# Tuning a nanobody against a bacterial HxlR-type protein

The target is a bacterial HTH hxlR-type domain-containing protein: MRRQSFASMDCPIARTLDIVGEWWTLLILRDLAQGINRFDTLQQHLGIARNILTVRLQTLLDHGLIERQCYQQRPERFEYRLTEKGADMNAVLKALRQWGERWTQAPDPTSTTSLSHGQTSEDTTLPTHPLS

The starting binder is a 124-residue nanobody (VHH): QVQLVESVGGLVQPGDSLRLSCAASGPTSSIGFMAWFRQVPGKEREFVSHINVVGITKYADSVEGRFTISRDSAKRTVYLQMNTLAPEDTAAYYCAAVELPTGDPTSSKYYDSWGQGTLVTVSS

Structure prediction before any mutation:
């Protein structure tokens, strides 16, 4: 049974979040746009748990943002690629990067910044992609 | 913006090798693909090769097996090793970069940043 969603809200931003608002999803779209398009390569680059990656990719497939494509028959191997609908999210990703460049700081390597601001959520980790 | 500077090309004989480099500067952490294109006067820019942020490569059929793209991510530099050069390889070679292409990165229209180009001439 699905959890409550924003699909019935009269707000396009909220409906968009129902598709791409889960943790990792926008980073997966970034990696796909950058040609990191096979399950194992995505998993390794992001450091995402495999079961979470499976669920995120299925959501993107179900909403038509990506498609799965067989690139090898023996054994069968698949890659993902952005549809036109999925590639339209690139503008959103660029806006997020621009906002992050302006308003956030790269991690401090001398890090007296403690875990005190962090949450205990299993999905809340430092981004694997460097902030710049 | 990302700025791209190609090495000097050259005049070579058929069968020779030549190595081009392209140094990127500016906000290079945003680069998703770096690519080489080439252009003969009067024709459209032709895809030669690209490499993405994790080192996955692709080649045009006309150069596969002869050309190799590689990178030095510490120096933000991409290279094109061109072996077994033929007169058909004579062209201006351009380095290009894009953060998030909205379509097939073998098409020049999806690249945001371009070098000035460098001439490679293979004598006939």

The site takes in the target's helical residues R30, A33, Q34, H45, N90, L93, K94 and R97, along with a loop carrying G35 and I36. The nanobody meets it with its three binding loops, CDR1, CDR2 and CDR3. Numbering runs sequentially along each chain, without an antibody scheme.

All structures and binding effects here are computed, not measured. Each mutant is built on the best design so far, the incumbent, and compared with it.

## CDR3 and the flanking loops

With E99→L, the modelled complex seems far more loosely bound. In the incumbent, this CDR3 glutamate lies against target R97 and forms a salt bridge with it, while its backbone hydrogen-bonds to target Q34. The mutant has no reliable docked arrangement, but leucine cannot pair with a positive charge, so the lost bridge is a likely cause.

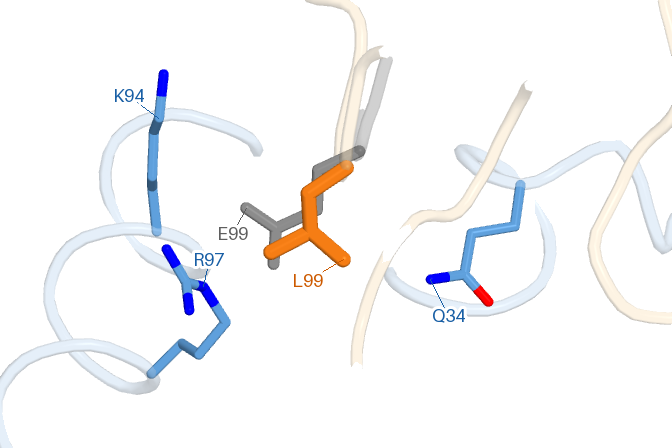
E99→L beside target Q34, K94 and R97, with the old side chain in gray, the new one in orange and target residues in blue. Throughout, dashed lines are the polar contacts of just the one model drawn; some don't hold up in repeat predictions, and the text doesn't count them.

Here's what V54→M with T102→F does to this binder: it lowers predicted affinity. In CDR2, methionine keeps valine's contacts with target I36 and H45. In CDR3, phenylalanine presses against target A87 and N90, which threonine only grazes, and the backbone of binder L100 loses its hydrogen bond to target N90. The ring may crowd the loop, though neither mutation can be blamed alone.

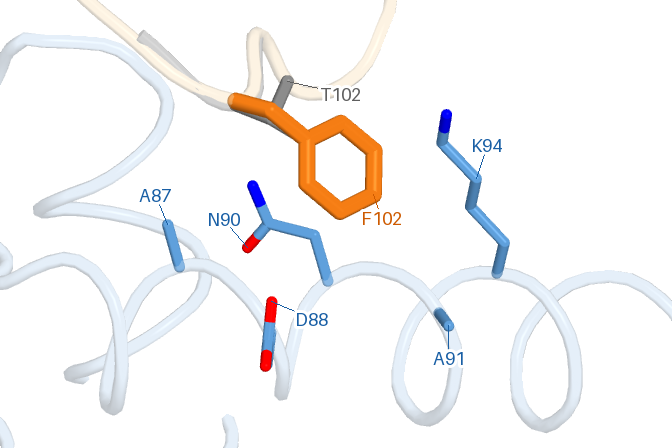
T102→F near target A87, D88, N90, A91 and K94.

Our model estimates that S29→K leaves binding about the same. This CDR1 serine has no lasting contact with the target, and lysine merely brushes target E101. Opposite charges that hardly meet probably contribute little, and the starting design remains the incumbent.

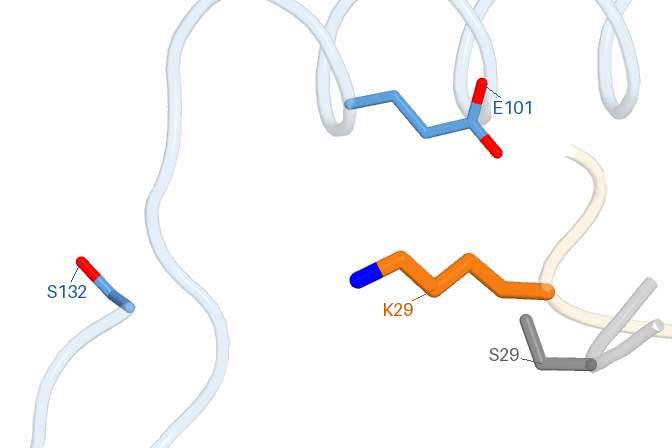
S29→K with target E101 and S132.

In the G32→L mutant, the binder's predicted hold on the target is far weaker. The CDR1 glycine just reaches target Q34, and with leucine the binder cannot be placed confidently. So light a contact does not explain the loss; the loop may need glycine's small size or backbone freedom.

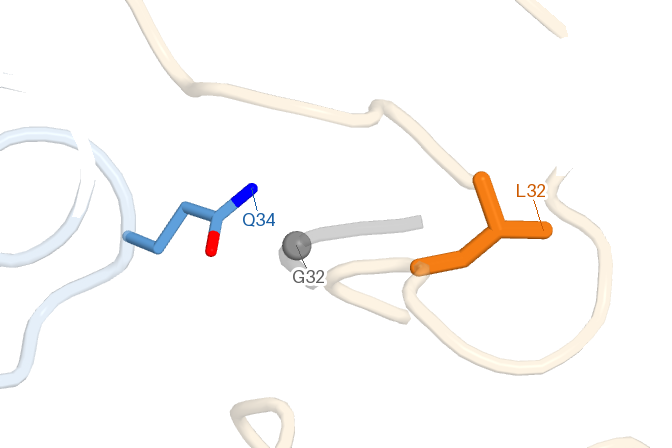
G32→L near target Q34, with the mutant laid onto the incumbent's pose.

Computed binding after L100→W is much weaker. The CDR3 leucine nestles among target R30, A33, Q34, N90, L93 and K94, and its backbone hydrogen-bonds to that asparagine. Even charged residues offer a leucine nonpolar surface along their carbon stems. The mutant finds no convincing fit, perhaps because tryptophan is too large for this space.

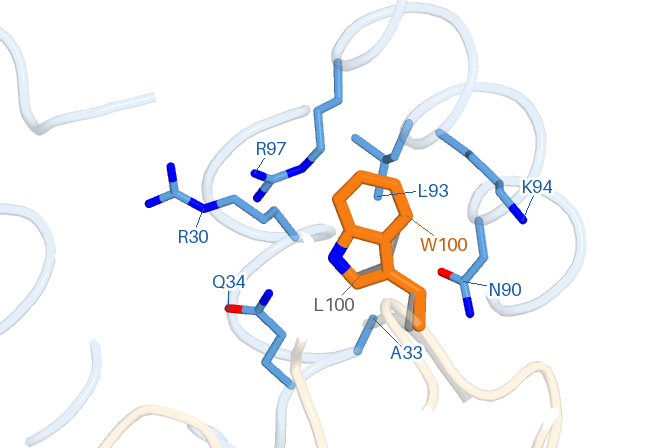
L100→W among target R30, A33, Q34, N90, L93, K94 and R97.

Summary for E99→G with L100→P: a large predicted setback. Glycine gives up the charge that pairs with target R97, while proline shortens the neighboring side chain and constrains the backbone. Either could be damaging, and the modelled complex is too uncertain to show what becomes of the contacts.

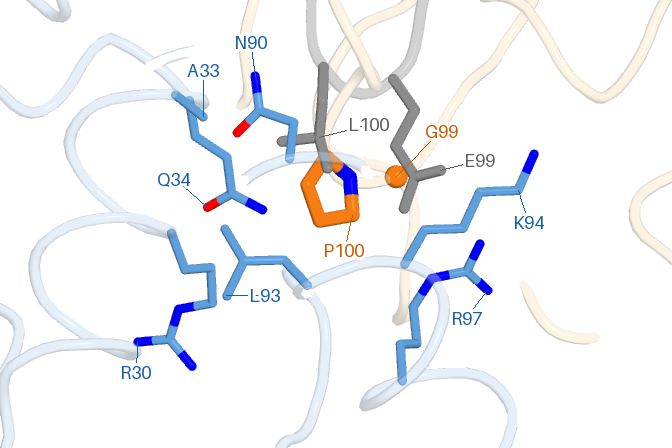
E99→G and L100→P with target residues including A33, Q34, N90 and R97.

With L100→H, the predicted complex seems much less tightly bound. No dependable binding mode emerges. Histidine is smaller than tryptophan, so excess bulk is unlikely to be the whole story. The space between target A33 and L93 seems to suit a branched aliphatic side chain better than either flat ring.

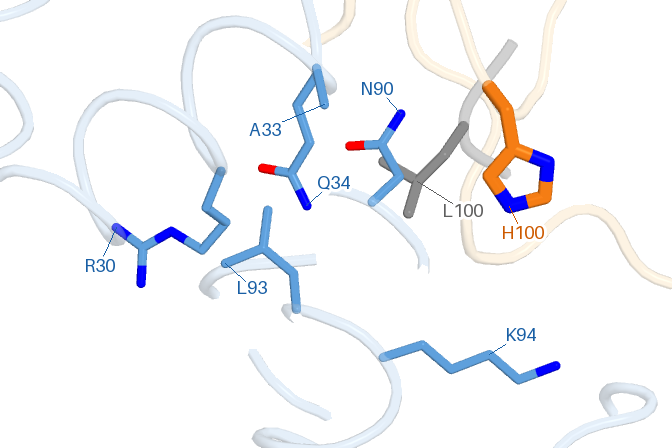
L100→H among target R30, A33, Q34, N90, L93 and K94.

Here's what I31→L with P101→E does: it sharply lowers expected affinity. In the incumbent, CDR1's I31 skims target Q34, and the backbone of CDR3's P101 hydrogen-bonds to target N90. The mutant's placement is unresolved. A charge may be costly in this part of CDR3, or leucine may reshape CDR1, and the pair cannot separate these ideas.

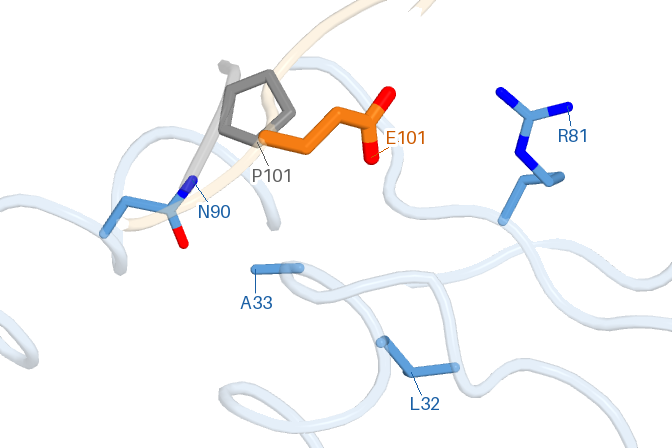
Binder P101→E near target L32, A33, R81 and N90.

## Around target Q34 and the adjoining loop

Our model estimates that N52→T greatly diminishes binding. This CDR2 asparagine hydrogen-bonds to the backbone of target Q34. Threonine is also polar, but it is shorter and branches close to the main chain, so it may be unable to make that bond. The mutant yields no trustworthy structure in which to check.

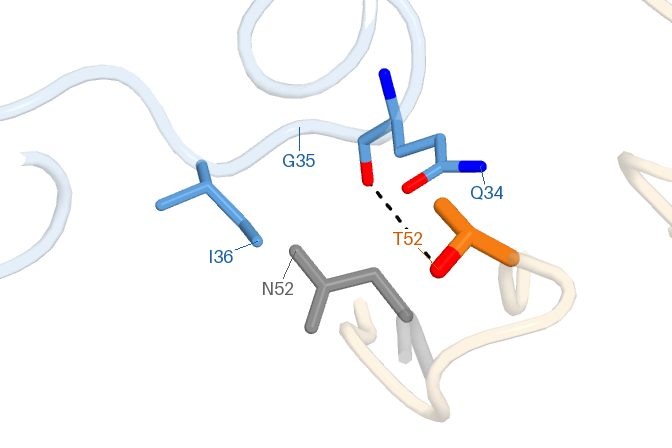
N52→T beside target Q34, G35 and I36.

In the mutant combining I56→L and E99→R, the binder's computed grip is far weaker. CDR2's I56 has only a glancing contact with target G35, whereas arginine puts a positive charge where glutamate pairs with target R97. The docking is uncertain and the mutations come together, but repulsion would fit the losses in the other mutants lacking binder E99.

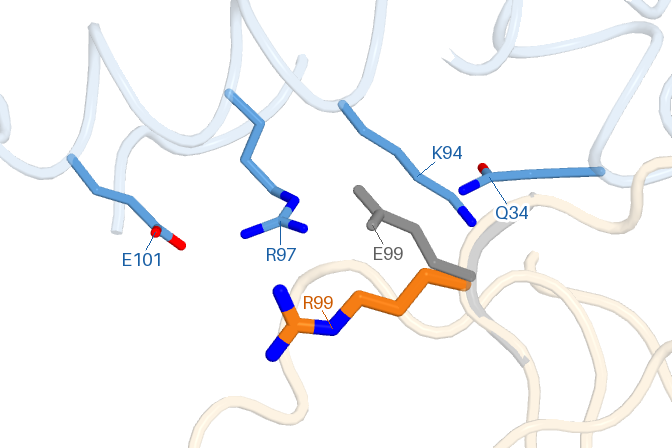
E99→R near target Q34, K94, R97 and E101, with the mutant laid onto the incumbent's pose.

Predicted binding after P101→H is about the same. Histidine keeps the backbone hydrogen bond to target N90 and adds one between its own backbone and that of target A33, plausibly using the amide hydrogen that proline lacks. Binder V53 also comes to rest on target Q34. These extra contacts bring no clear benefit, so the incumbent stays.

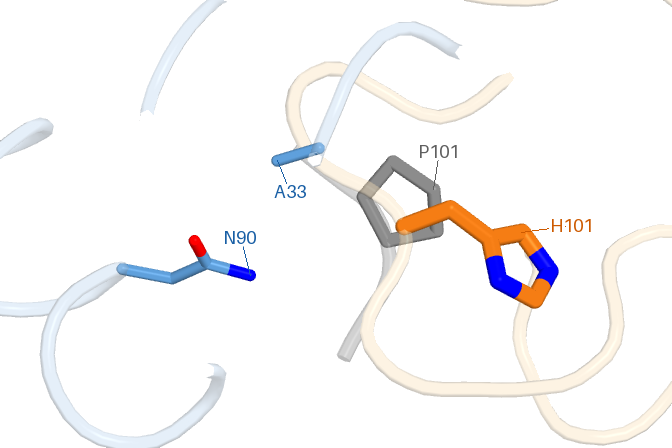
P101→H with target A33 and N90.

Summary for V53→L: a major setback in the prediction. The CDR2 valine sits against target I36, and with leucine the binder has no well-defined position. Both residues are hydrophobic, so shape is the likelier issue: leucine reaches farther and branches one carbon later.

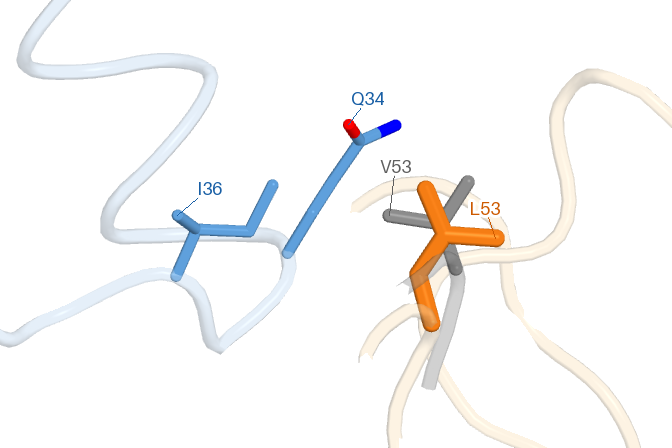
V53→L beside target Q34 and I36.

With F33→Q and P101→M, the modelled partners seem far more loosely bound. CDR1's F33 lays its ring against target Q34, while binder P101 bonds to target N90 through its backbone. The mutant's contacts cannot be read reliably. Losing the broad aromatic surface is a plausible cause, although methionine may contribute.

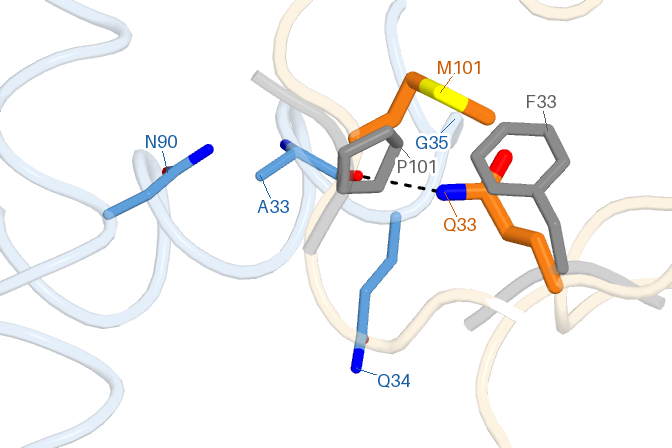
Binder F33→Q and P101→M with target A33, Q34, G35 and N90.

Here's what G32→W with L100→T does to the nanobody: it lowers predicted affinity a great deal. Tryptophan adds bulk where glycine lightly meets target Q34, and threonine offers a short, polar replacement for the well-enclosed leucine. No credible complex results, echoing the single mutants at both positions.

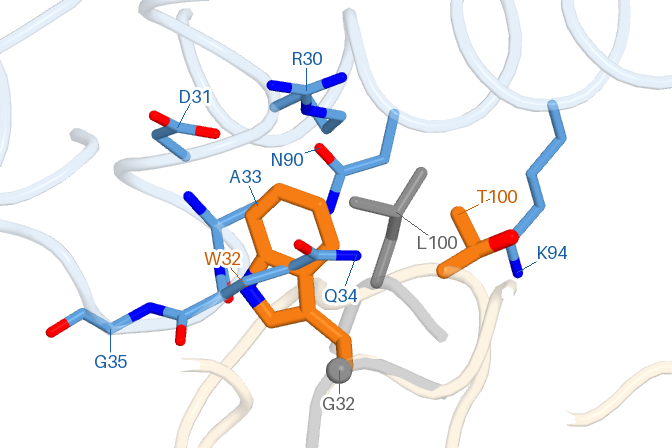
G32→W and L100→T, laid onto the incumbent's pose, with target residues including R30, A33, Q34 and N90.

Our model estimates that V54→L makes essentially no difference to binding. Leucine leans on target I36 and H45, as valine and methionine do. This CDR2 position appears more accommodating than its neighbor, binder V53, but the mutation is not carried forward.

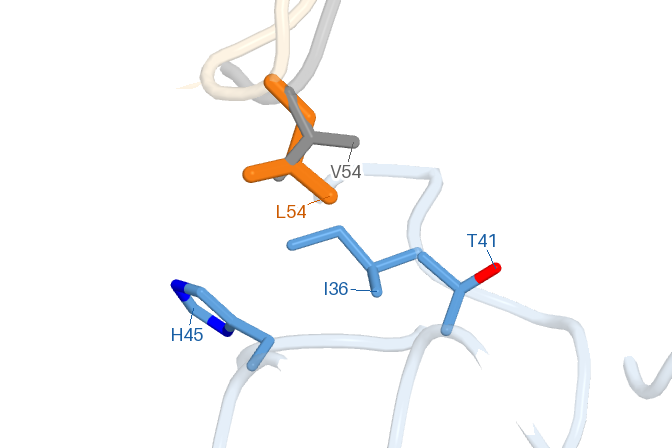
V54→L near target I36, T41 and H45.

## CDR3 beside target A33 and N90

In the P101→I mutant, the binder's predicted hold on the target is stronger. Like histidine, isoleucine keeps the backbone bond to target N90, adds a backbone-to-backbone bond with target A33, and brings binder V53 against target Q34. Unlike histidine, it also fits snugly against that alanine.

This nonpolar contact may be what separates the two, since a branched hydrocarbon suits alanine's methyl group. Glutamate and methionine at this position come with other mutations, so they offer no clean comparison. Although binder L100 loses its backbone bond to target N90, the P101→I mutant becomes the incumbent.

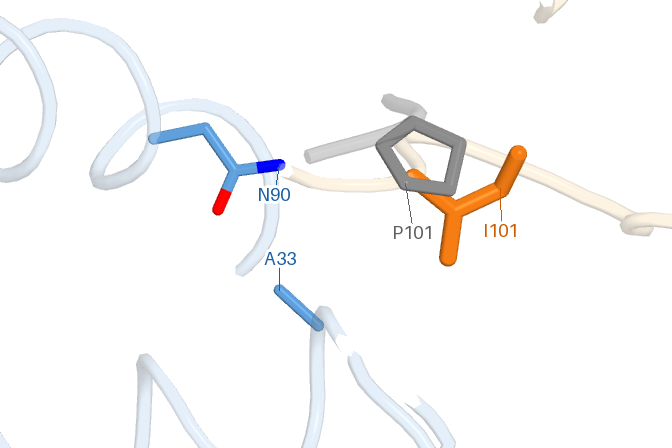
P101→I with target A33 and N90.

Computed binding after T102→S with D104→S is stronger than in the new incumbent. Where threonine only grazes target A87 and N90, serine 102 hydrogen-bonds to the asparagine. Binder position 104 has no persistent target contact before or after, and binder V54 loses its contact with target H45.

The new hydrogen bond is the most visible explanation, as a small hydroxyl side chain is a good partner for an amide. Removing the aspartate's charge could also affect the loop, so the credit belongs to the pair. Both mutations are kept.

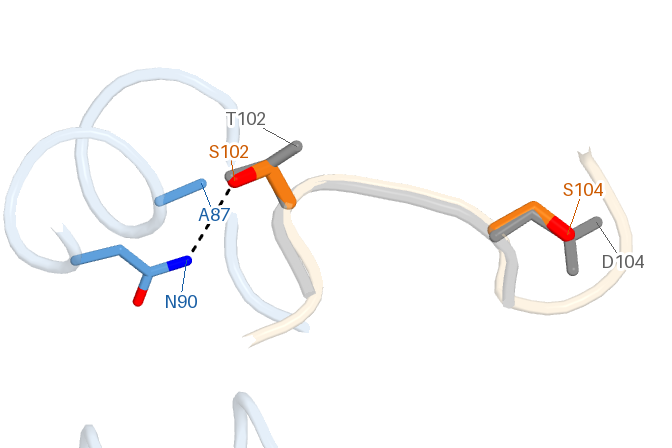
T102→S and D104→S with target A87 and N90.

## The whole interface

The best design overall carries P101→I, T102→S and D104→S: QVQLVESVGGLVQPGDSLRLSCAASGPTSSIGFMAWFRQVPGKEREFVSHINVVGITKYADSVEGRFTISRDSAKRTVYLQMNTLAPEDTAAYYCAAVELISGSPTSSKYYDSWGQGTLVTVSS

It is predicted to bind far better than the starting nanobody, with moderate confidence in the modelled interface.

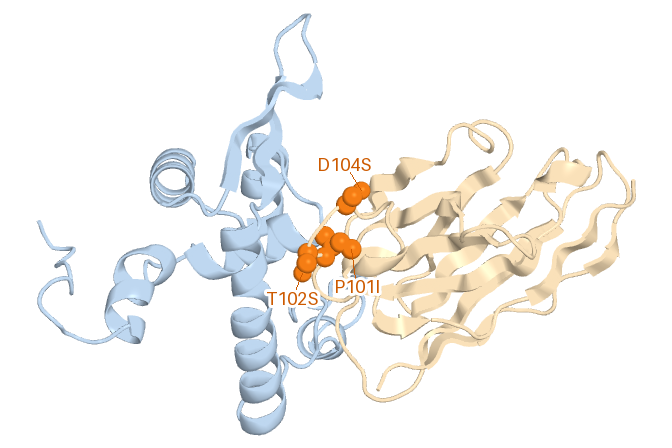
The final complex, with the target in pale blue, the binder in pale orange and the side chains that differ from the start as orange spheres.

Against this target, the predictions favor a binder centered on CDR3. They call for an acidic side chain at position 99 to pair with target R97, and a leucine at 100 to fill the space lined by target R30, A33, Q34, N90, L93 and K94. At binder 101 they favor isoleucine, which meets target A33 through both packing and a backbone hydrogen bond. A serine at 102, tested together with serine at 104, supplies a small polar partner for target N90.

In the other loops, the predictions favor keeping the binder's N52, whose amide reaches the backbone of target Q34 and G35 in the final design, along with a compact V53 against target Q34 and a glycine at 32. The aromatic F33 is probably worth keeping too, though the evidence comes from a double mutant. Binder position 54 accepts valine or leucine beside target I36, and position 29 accepts serine or lysine.

The changes to avoid, by these predictions, are removing or reversing the binder's charge at 99, placing a ring at 100, adding bulk at 32, and seemingly conservative swaps such as threonine at 52 or leucine at 53.